# Shaping a nanobody against an archaeal glycine cleavage system H protein

The target, glycine cleavage system H protein: MVSIGDFTFPEDRSYSRDHIWVKVEEKDARTAVMGIDGMGYAIAGKISIIRVKKGGKPTAKGKTFGTMESGKGVVPLKSPLSGVITDVNPLMEEKKFDVMVNDPFEHWLVKIQYDDPSELDDLIKGAGEITKWAKIELAKMKK

The starting nanobody: QVQLQESGGGLVQAGGSLRLSCAASGNTSSIYVMGWYRQAPGKEREFVAAILRSGRAFYADSVKGRFTISRDNAKNTVYLQMNSLKPEDTAVYYCASGAQKYWGQGTQVTVSS

Predicted starting complex, target first:
């Protein structure tokens, strides 16, 4: 568990620079779970709605798979992986976004069938790299 | 590299059926998702159906209940059974793999009223 300011980052998963965490579910089947880290939610502000692509829809690394809307505007959710979205968290349909924001690492957004396992190598992983990145991100928030 | 070849397109009257095939060759062990997309003249390419290696299938709302995607892993072939066809289904149908990394050449489906 990495702690930077008021934010925590579990080490059992990887992070994109856009604050999408990725937890591999089944390595041989190339399935993973994706969500937004706590700092990503804090940057976006008070969330009014989160929208993501439906199951069966493709996405690519760096492309938008969803959006977060708040009083500050609309934040794109950029996929860290190329593949097909297979599941959307039922809390999205129930519009229980406060539940998701309050437990960011317990409440995933989507599951993905990814195609290219080498894209996992570009993610931020391990205590050292998470700490280095999160400190830079925290400094940006305080400006 | 993966090569995809579609077949089975043609002209059919509304209410009729067609079965499309997509044969994959090359490094097929790298294929985890196969899908069908279609493009009508003057429109953007749209998702039709996808099937995972596990057999789990997904469909666009416009084709649910009418189309069935399946795969034969021994033949490295994916099928799209299209029933109750409508003129709105008229399009070039493309097979795709690997989050749209590999594409076939497309097969024309024309549904006459």
């Amino acid at each position: 568990m990495v702690s930077i300011g008021d934010f925590t980052f579990p080490e059992d998963r990887s992070y994109s620079r856009d604050h999408i965490w990725v937890k591999v579910e089944e390595k041989d089947a190339r399935t993973a779970v994706m969500g937004i880290d706590g700092m990503g939610y804090a940057i976006a502000g008070k969330i009014s709605i989160i929208r993501v692509k439906k199951g069966g829809k493709p996405t690519a690394k760096g492309k938008t798979f969803g959006t977060m809307e708040s009083g500050k505007g609309v934040v794109p959710l950029k996929s860290p992986l190329s593949g097909v979205i297979t599941d959307v968290n039922p809390l999205m349909e129930e519009k229980k976004f406060d539940v998701m924001v309050n437990d960011p690492f317990e409440h995933w957004l989507v599951k993905i069938q990814y195609d290219d396992p080498s894209e996992l190598d570009d993610l931020i992983k391990g205590a050292g790299e998470i700490t280095k990145w999160a400190k830079i991100e925290l400094a940006k928030m305080k400006k | 590299q993966v090569q995809l070849q579609e077949s089975g397109g043609g002209l059919v009257q509304a209410g009729g059926s067609l079965r499309l095939s997509c044969a994959a060759s090359g490094n097929t062990s790298s294929i985890y998702v196969m899908g069908w997309y279609r493009q009508a003249p003057g429109k953007e390419r749209e998702f039709v159906a996808a099937i995972l290696r596990s057999g789990r299938a997904f469909y666009a709302d416009s084709v649910k209940g009418r189309f069935t995607i399946s795969r034969d892993n021994a033949k490295n072939t994916v099928y799209l059974q299209m029933n109750s066809l409508k003129p709105e289904d008229t399009a070039v149908y493309y097979c795709a793999s690997g989050a749209q990394k590999y594409w076939g050449q497309g097969t024309q489906v024309t549904v006459s009223s």

The site spans target residues Asp28 to Arg30, Gly55 to Thr59, Ser82 to Asp87 and Gln113 to Asp116. Numbering runs sequentially along each chain, without an antibody scheme, and residues belong to the nanobody unless assigned to the target. All structures and binding outcomes here are computed, not measured.

Each design is compared with the parent sequence, the best so far, and its substitutions carry forward only if it does better.

## CDR1 and CDR2

Is binding increased, decreased or unchanged by p.Ser29Arg? Essentially unchanged, by prediction. Neither serine nor arginine at this CDR1 position keeps steady contact with the target, so the added charge finds no lasting partner.

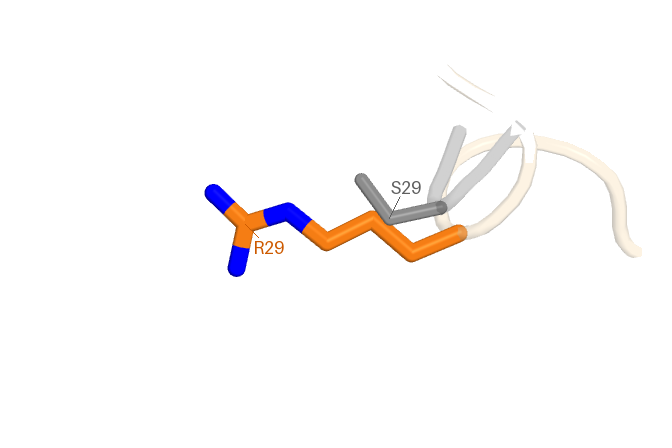
Close-up of p.Ser29Arg, with the old side chain gray and the new orange; target residues, blue elsewhere, are too distant to draw. Only one of the repeated predictions is pictured each time, with dashes for its possible hydrogen bonds; the description keeps to bonds found in a majority of the models.

Up, down or flat: how does p.Leu52Ala + p.Phe58Gln affect binding? Predicted binding is far down. In the parent's CDR2, Leu52 rests against target Thr86 and Gln113, while Phe58 covers target Gly55, Gly56 and Thr86. The variant cannot be placed reliably, perhaps because so much nonpolar surface is gone.

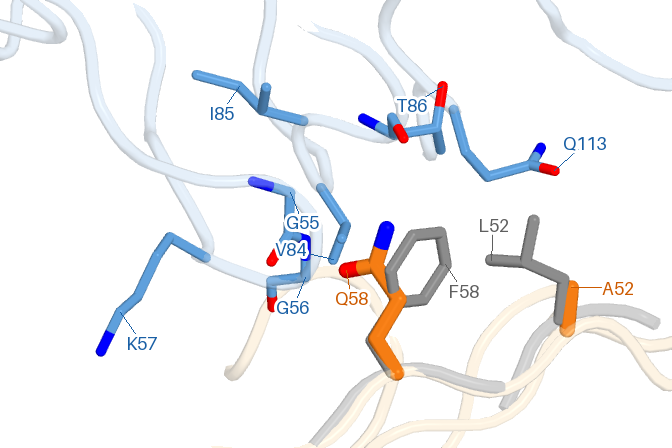
The p.Leu52Ala + p.Phe58Gln design laid onto the parent's pose, near target Gly56, Thr86 and Gln113.

## The CDR3 edge and the other loops

Would p.Tyr32Phe + p.Gly98Pro improve, impair or maintain binding? It is expected to maintain it. Lacking a hydroxyl, Phe32 loses the hydrogen bond to the target's Asp28 backbone, but its ring stays against target Ala29 and Arg30. Pro98 gains contact with target Gly83 and Val84, which may compensate.

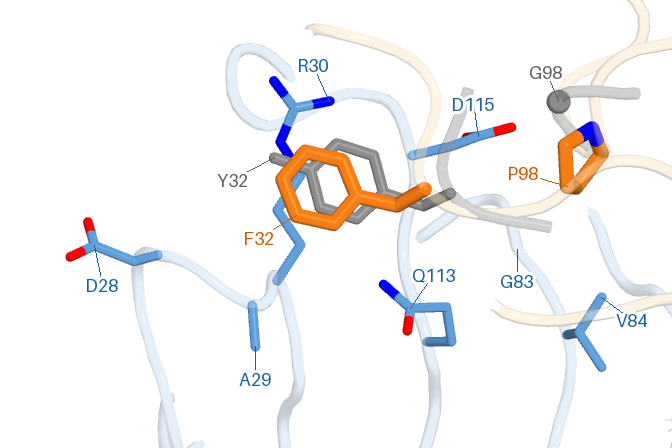
View of p.Tyr32Phe + p.Gly98Pro with target Asp28, Arg30, Gly83 and Val84.

Does p.Tyr32Trp + p.Ala99Thr leave binding increased, decreased or unchanged? About unchanged in the model. Hydrogen bonds to target Asp28 and Asp115 disappear, yet Trp32 still lies against target Ala29 and Arg30, and Thr99 against target Ser82 and Asp115. Position 32 appears to accept different aromatic rings.

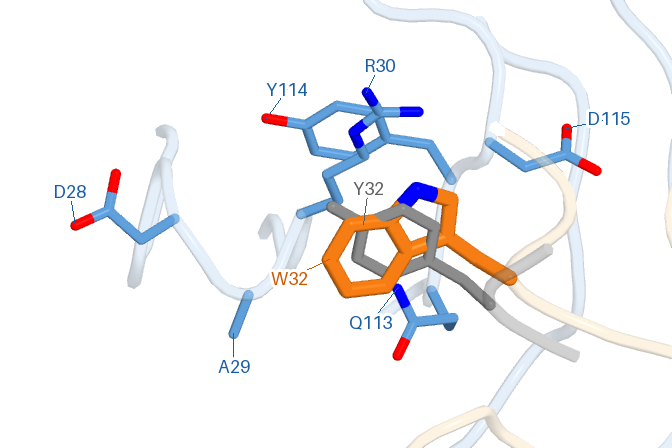
The p.Tyr32Trp substitution beside target Ala29, Arg30 and Asp115.

With p.Arg53Ile + p.Gln100Thr, is binding up, down or flat? Up, by prediction, and this becomes the parent sequence. Neither residue at 53 holds a steady target contact, and Thr100 meets target Pro58 as glutamine does. The contacts do not explain the gain.

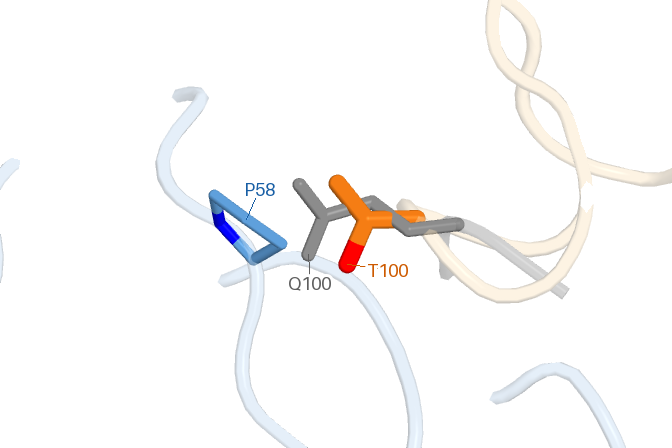
The p.Gln100Thr substitution beside target Pro58.

Should p.Phe58Met + p.Gly98Tyr improve, impair or maintain binding? It is predicted to impair it severely, and no dependable pose emerges. Methionine replaces the flat ring over target Gly55 and Gly56, while tyrosine adds bulk where glycine only grazes target Asp115. Either could be responsible.

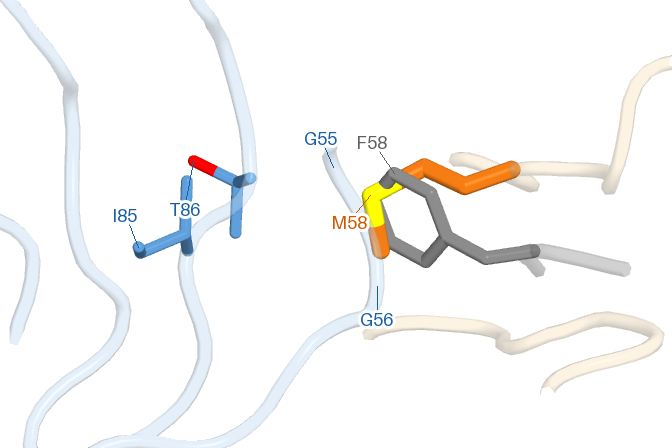
View of p.Phe58Met with target Gly55, Gly56 and Thr86.

## Along CDR1

How would you classify binding after p.Ser30Ala + p.Tyr32Ser: increased, decreased or unchanged? Greatly decreased in the model. Ser32 hydrogen-bonds to target Asp115 but gives up tyrosine's bond to target Asp28 and its packing against target Ala29 and Arg30. Position 30 remains marginal, so the missing ring is the likelier cause.

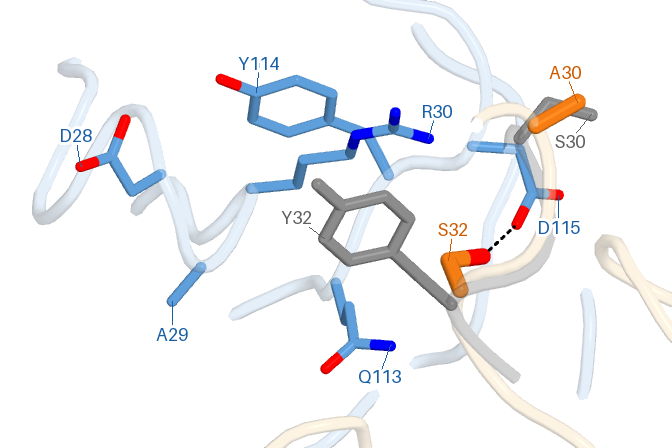
Close-up of p.Ser30Ala + p.Tyr32Ser with target Asp28, Ala29, Arg30 and Asp115.

Up, down or flat for p.Ser30Arg + p.Ile31Leu? Predicted binding is up, and both substitutions join the parent sequence. Where serine scarcely reaches the target, the nanobody's Arg30 forms a salt bridge with target Asp115 and touches target Asp116. Ser29 also gains a backbone hydrogen bond to the target's Arg30. Position 31 makes no steady contact before or after, so charge pairing plausibly explains the gain, though neither substitution is tested alone.

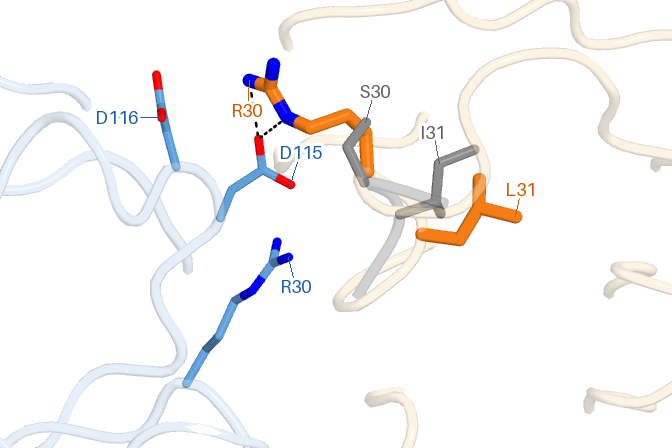
View of p.Ser30Arg + p.Ile31Leu with target Arg30, Asp115 and Asp116.

Does p.Ser29Phe improve, impair or maintain binding? It is expected to impair it. The backbone hydrogen bond to target Arg30 survives and the ring adds no contact, leaving the decline unexplained.

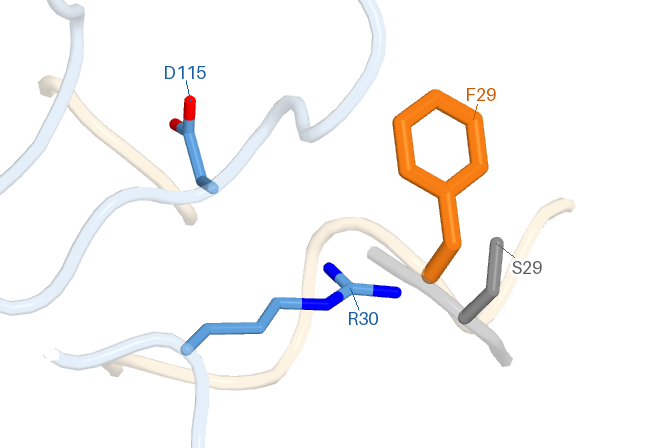
The p.Ser29Phe substitution near target Arg30 and Asp115.

## CDR2 and the target's strands

Is binding increased, decreased or unchanged with p.Leu52Glu + p.Phe58Tyr? Sharply decreased, by prediction, with no trustworthy placement on the target. Glutamate puts a charge where leucine meets target Gln113, and tyrosine adds a hydroxyl to the ring over the target's glycines. Burying either polar group could be costly.

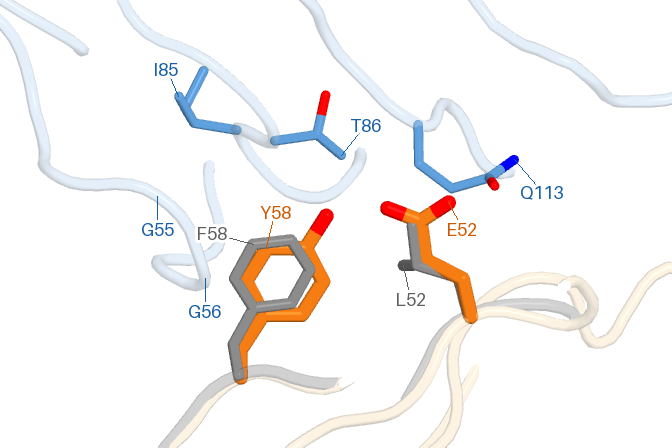
The p.Leu52Glu + p.Phe58Tyr design laid onto the parent's pose, near target Gly56, Thr86 and Gln113.

Does p.Leu52Ser alone send binding up, down or leave it flat? Far down in the model, again without a reliable pose. Even with Phe58 intact, a small polar residue fails to replace leucine against target Gln113, suggesting that nonpolar bulk matters here.

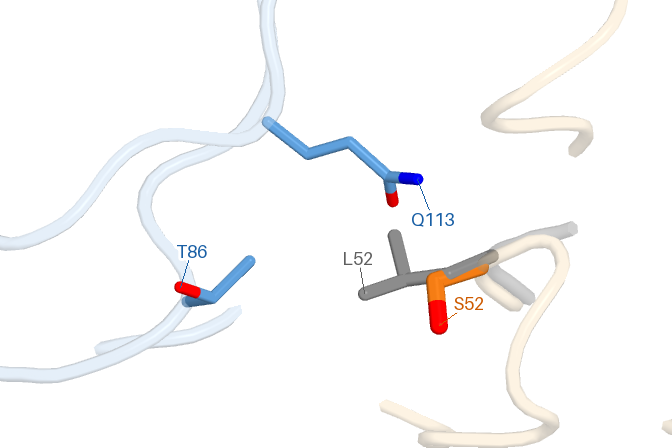
The p.Leu52Ser substitution beside target Thr86 and Gln113.

## Around target Val84 and Asp115

Would you expect p.Val33Ile + p.Gly98Leu to improve, impair or maintain binding? The prediction is impairment. Ile33 adds target Gly83 and Asp115 to valine's contacts, and Leu98 reaches target Pro58, but the nanobody's Arg30 loses both target Asp115 and Asp116. The added bulk may displace more useful interactions.

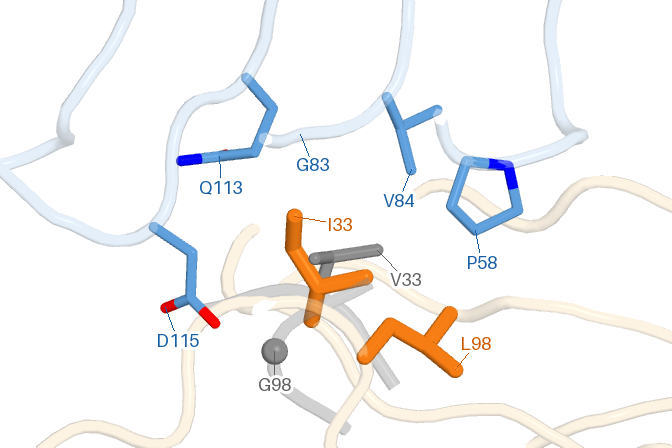
Close-up of p.Val33Ile + p.Gly98Leu with target Pro58, Gly83, Val84 and Asp115.

Increased, decreased or unchanged: what follows p.Arg30Met + p.Tyr32Val? Computed binding is greatly decreased. Neutral methionine cannot keep the salt bridge to target Asp115. Valine touches target Arg30 and Gln113 but loses tyrosine's hold on target Asp28 and Ala29. Both losses may contribute.

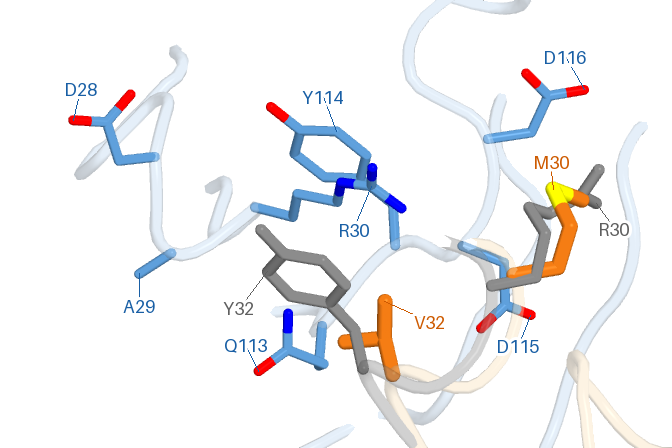
View of p.Arg30Met + p.Tyr32Val with target Asp28, Arg30, Asp115 and Asp116.

## Over the target's glycine pair

Is binding up, down or flat after p.Phe58Leu? Far down, by prediction. Leucine keeps contact with target Thr86 but leaves target Gly55 and Gly56, and CDR1 loses polar contacts too. Glycines expose backbone that a flat ring can cover, so being hydrophobic is apparently not enough.

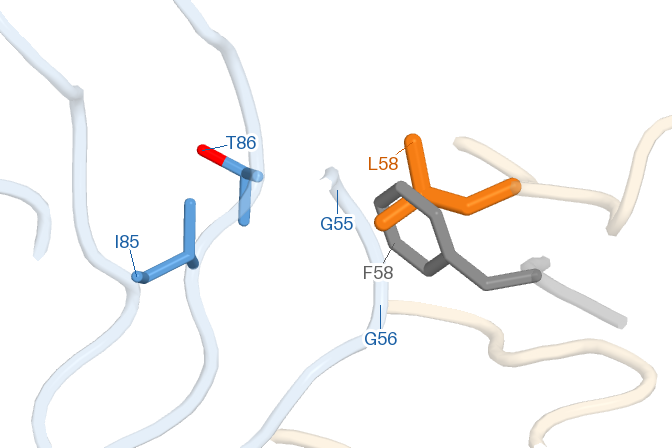
The p.Phe58Leu substitution beside target Gly55, Gly56 and Thr86.

Will p.Ala50His + p.Thr100Arg improve, impair or maintain binding? It is predicted to impair it badly. His50 hydrogen-bonds to the backbone of target Gly56, which alanine only brushes, and Arg100 still meets target Pro58. However, the nanobody shifts and loses its salt bridge to target Asp115, possibly to accommodate the larger side chains.

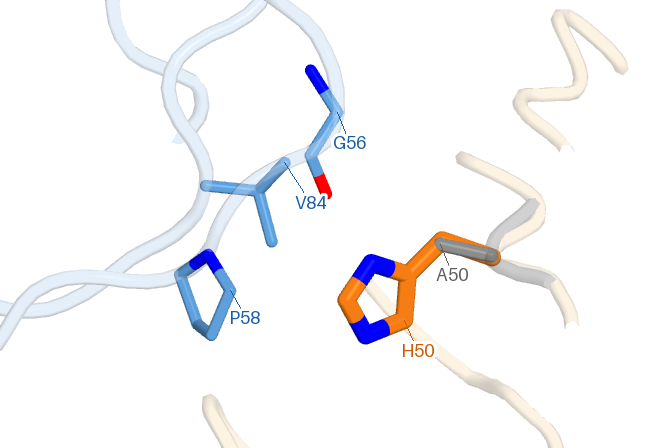
View of p.Ala50His with target Gly56, Pro58 and Val84.

## Beside target Gln113 and Asp115

After p.Leu52Ile + p.Gly98Tyr, is binding increased, decreased or unchanged? Decreased in the model. Ile52 retains contact with target Gln113, and Tyr98, like glycine, only skims target Asp115. The cost may be indirect, since the nanobody's Arg30 parts from target Asp115 and Asp116, and Ser29 loses its backbone bond.

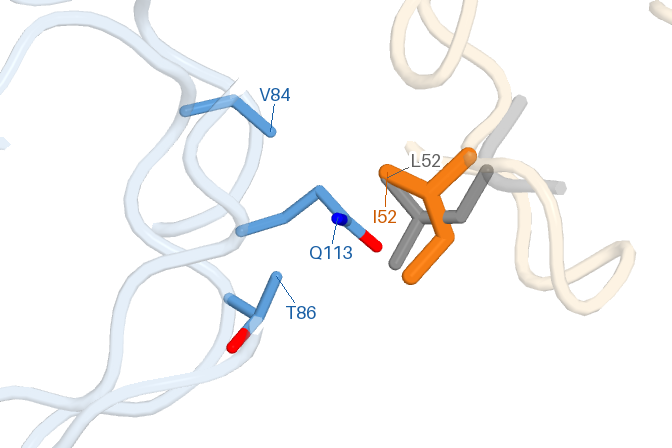
The p.Leu52Ile substitution among target Val84, Thr86 and Gln113.

Up, down or flat: what does p.Gly98Asn do? Predicted binding goes down. Asn98 settles against target Asp115, while the same contacts of the nanobody's Ser29 and Arg30 disappear. Asparagine may compete with CDR1 for this acidic patch.

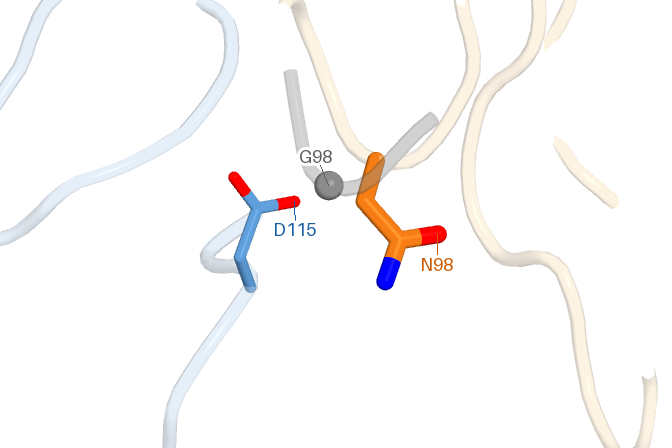
The p.Gly98Asn substitution beside target Asp115.

Would p.Val33Ser improve, impair or maintain binding? It is predicted to improve it, and is kept. Serine retains target Val84 but releases target Gln113, which Tyr32 now touches. Ala50 gains contact with target Gly56, and Leu52 with target Val84, suggesting that a smaller residue lets its neighbours sit closer. The nanobody's Arg30 moves its salt bridge from target Asp115 to Asp116.

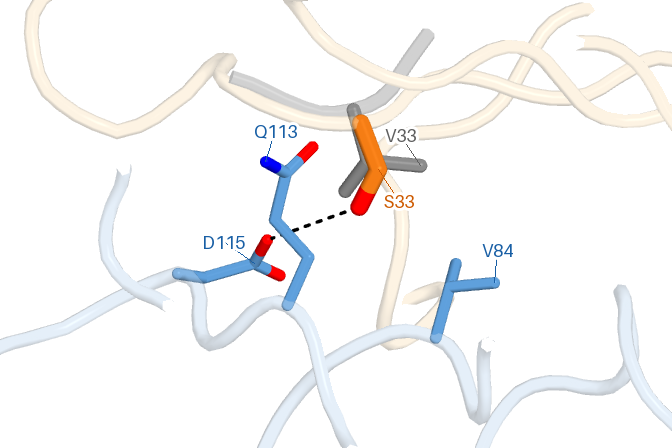
Close-up of p.Val33Ser with target Val84, Gln113 and Asp115.

## The whole interface

The best design carries p.Ser30Arg + p.Ile31Leu + p.Val33Ser + p.Arg53Ile + p.Gln100Thr. It is predicted to bind far better than the start, with a confidently modelled interface.

Its sequence: QVQLQESGGGLVQAGGSLRLSCAASGNTSRLYSMGWYRQAPGKEREFVAAILISGRAFYADSVKGRFTISRDNAKNTVYLQMNSLKPEDTAVYYCASGATKYWGQGTQVTVSS

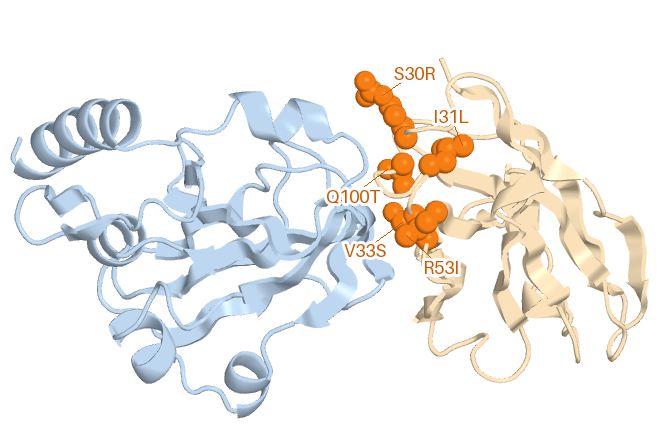
The final complex, with the target pale blue, the nanobody pale orange and the substituted side chains as orange spheres.

The predictions favor a CDR2 with phenylalanine at 58 over the target's glycine pair and leucine at 52 against target Val84, Thr86 and Gln113. Arg56, never varied, pairs with target Asp87. Ile53, which ultimately contacts target Gln113, and Thr100, against target Pro58, are supported only as a pair.

In CDR1 they favor an aromatic ring at 32 against target Ala29 and Arg30, a small serine at 33, and arginine at 30, introduced with Leu31, facing target Asp115 and Asp116.

They argue against small or charged residues at 52, losing the ring at 32 or 58, and phenylalanine at 29. Added bulk at 33, 50 or 98 calls for caution, although proline at 98 is tolerated alongside Phe32. Designs that gain local contacts there while losing the salt bridge to the target's acidic patch have weaker predicted binding.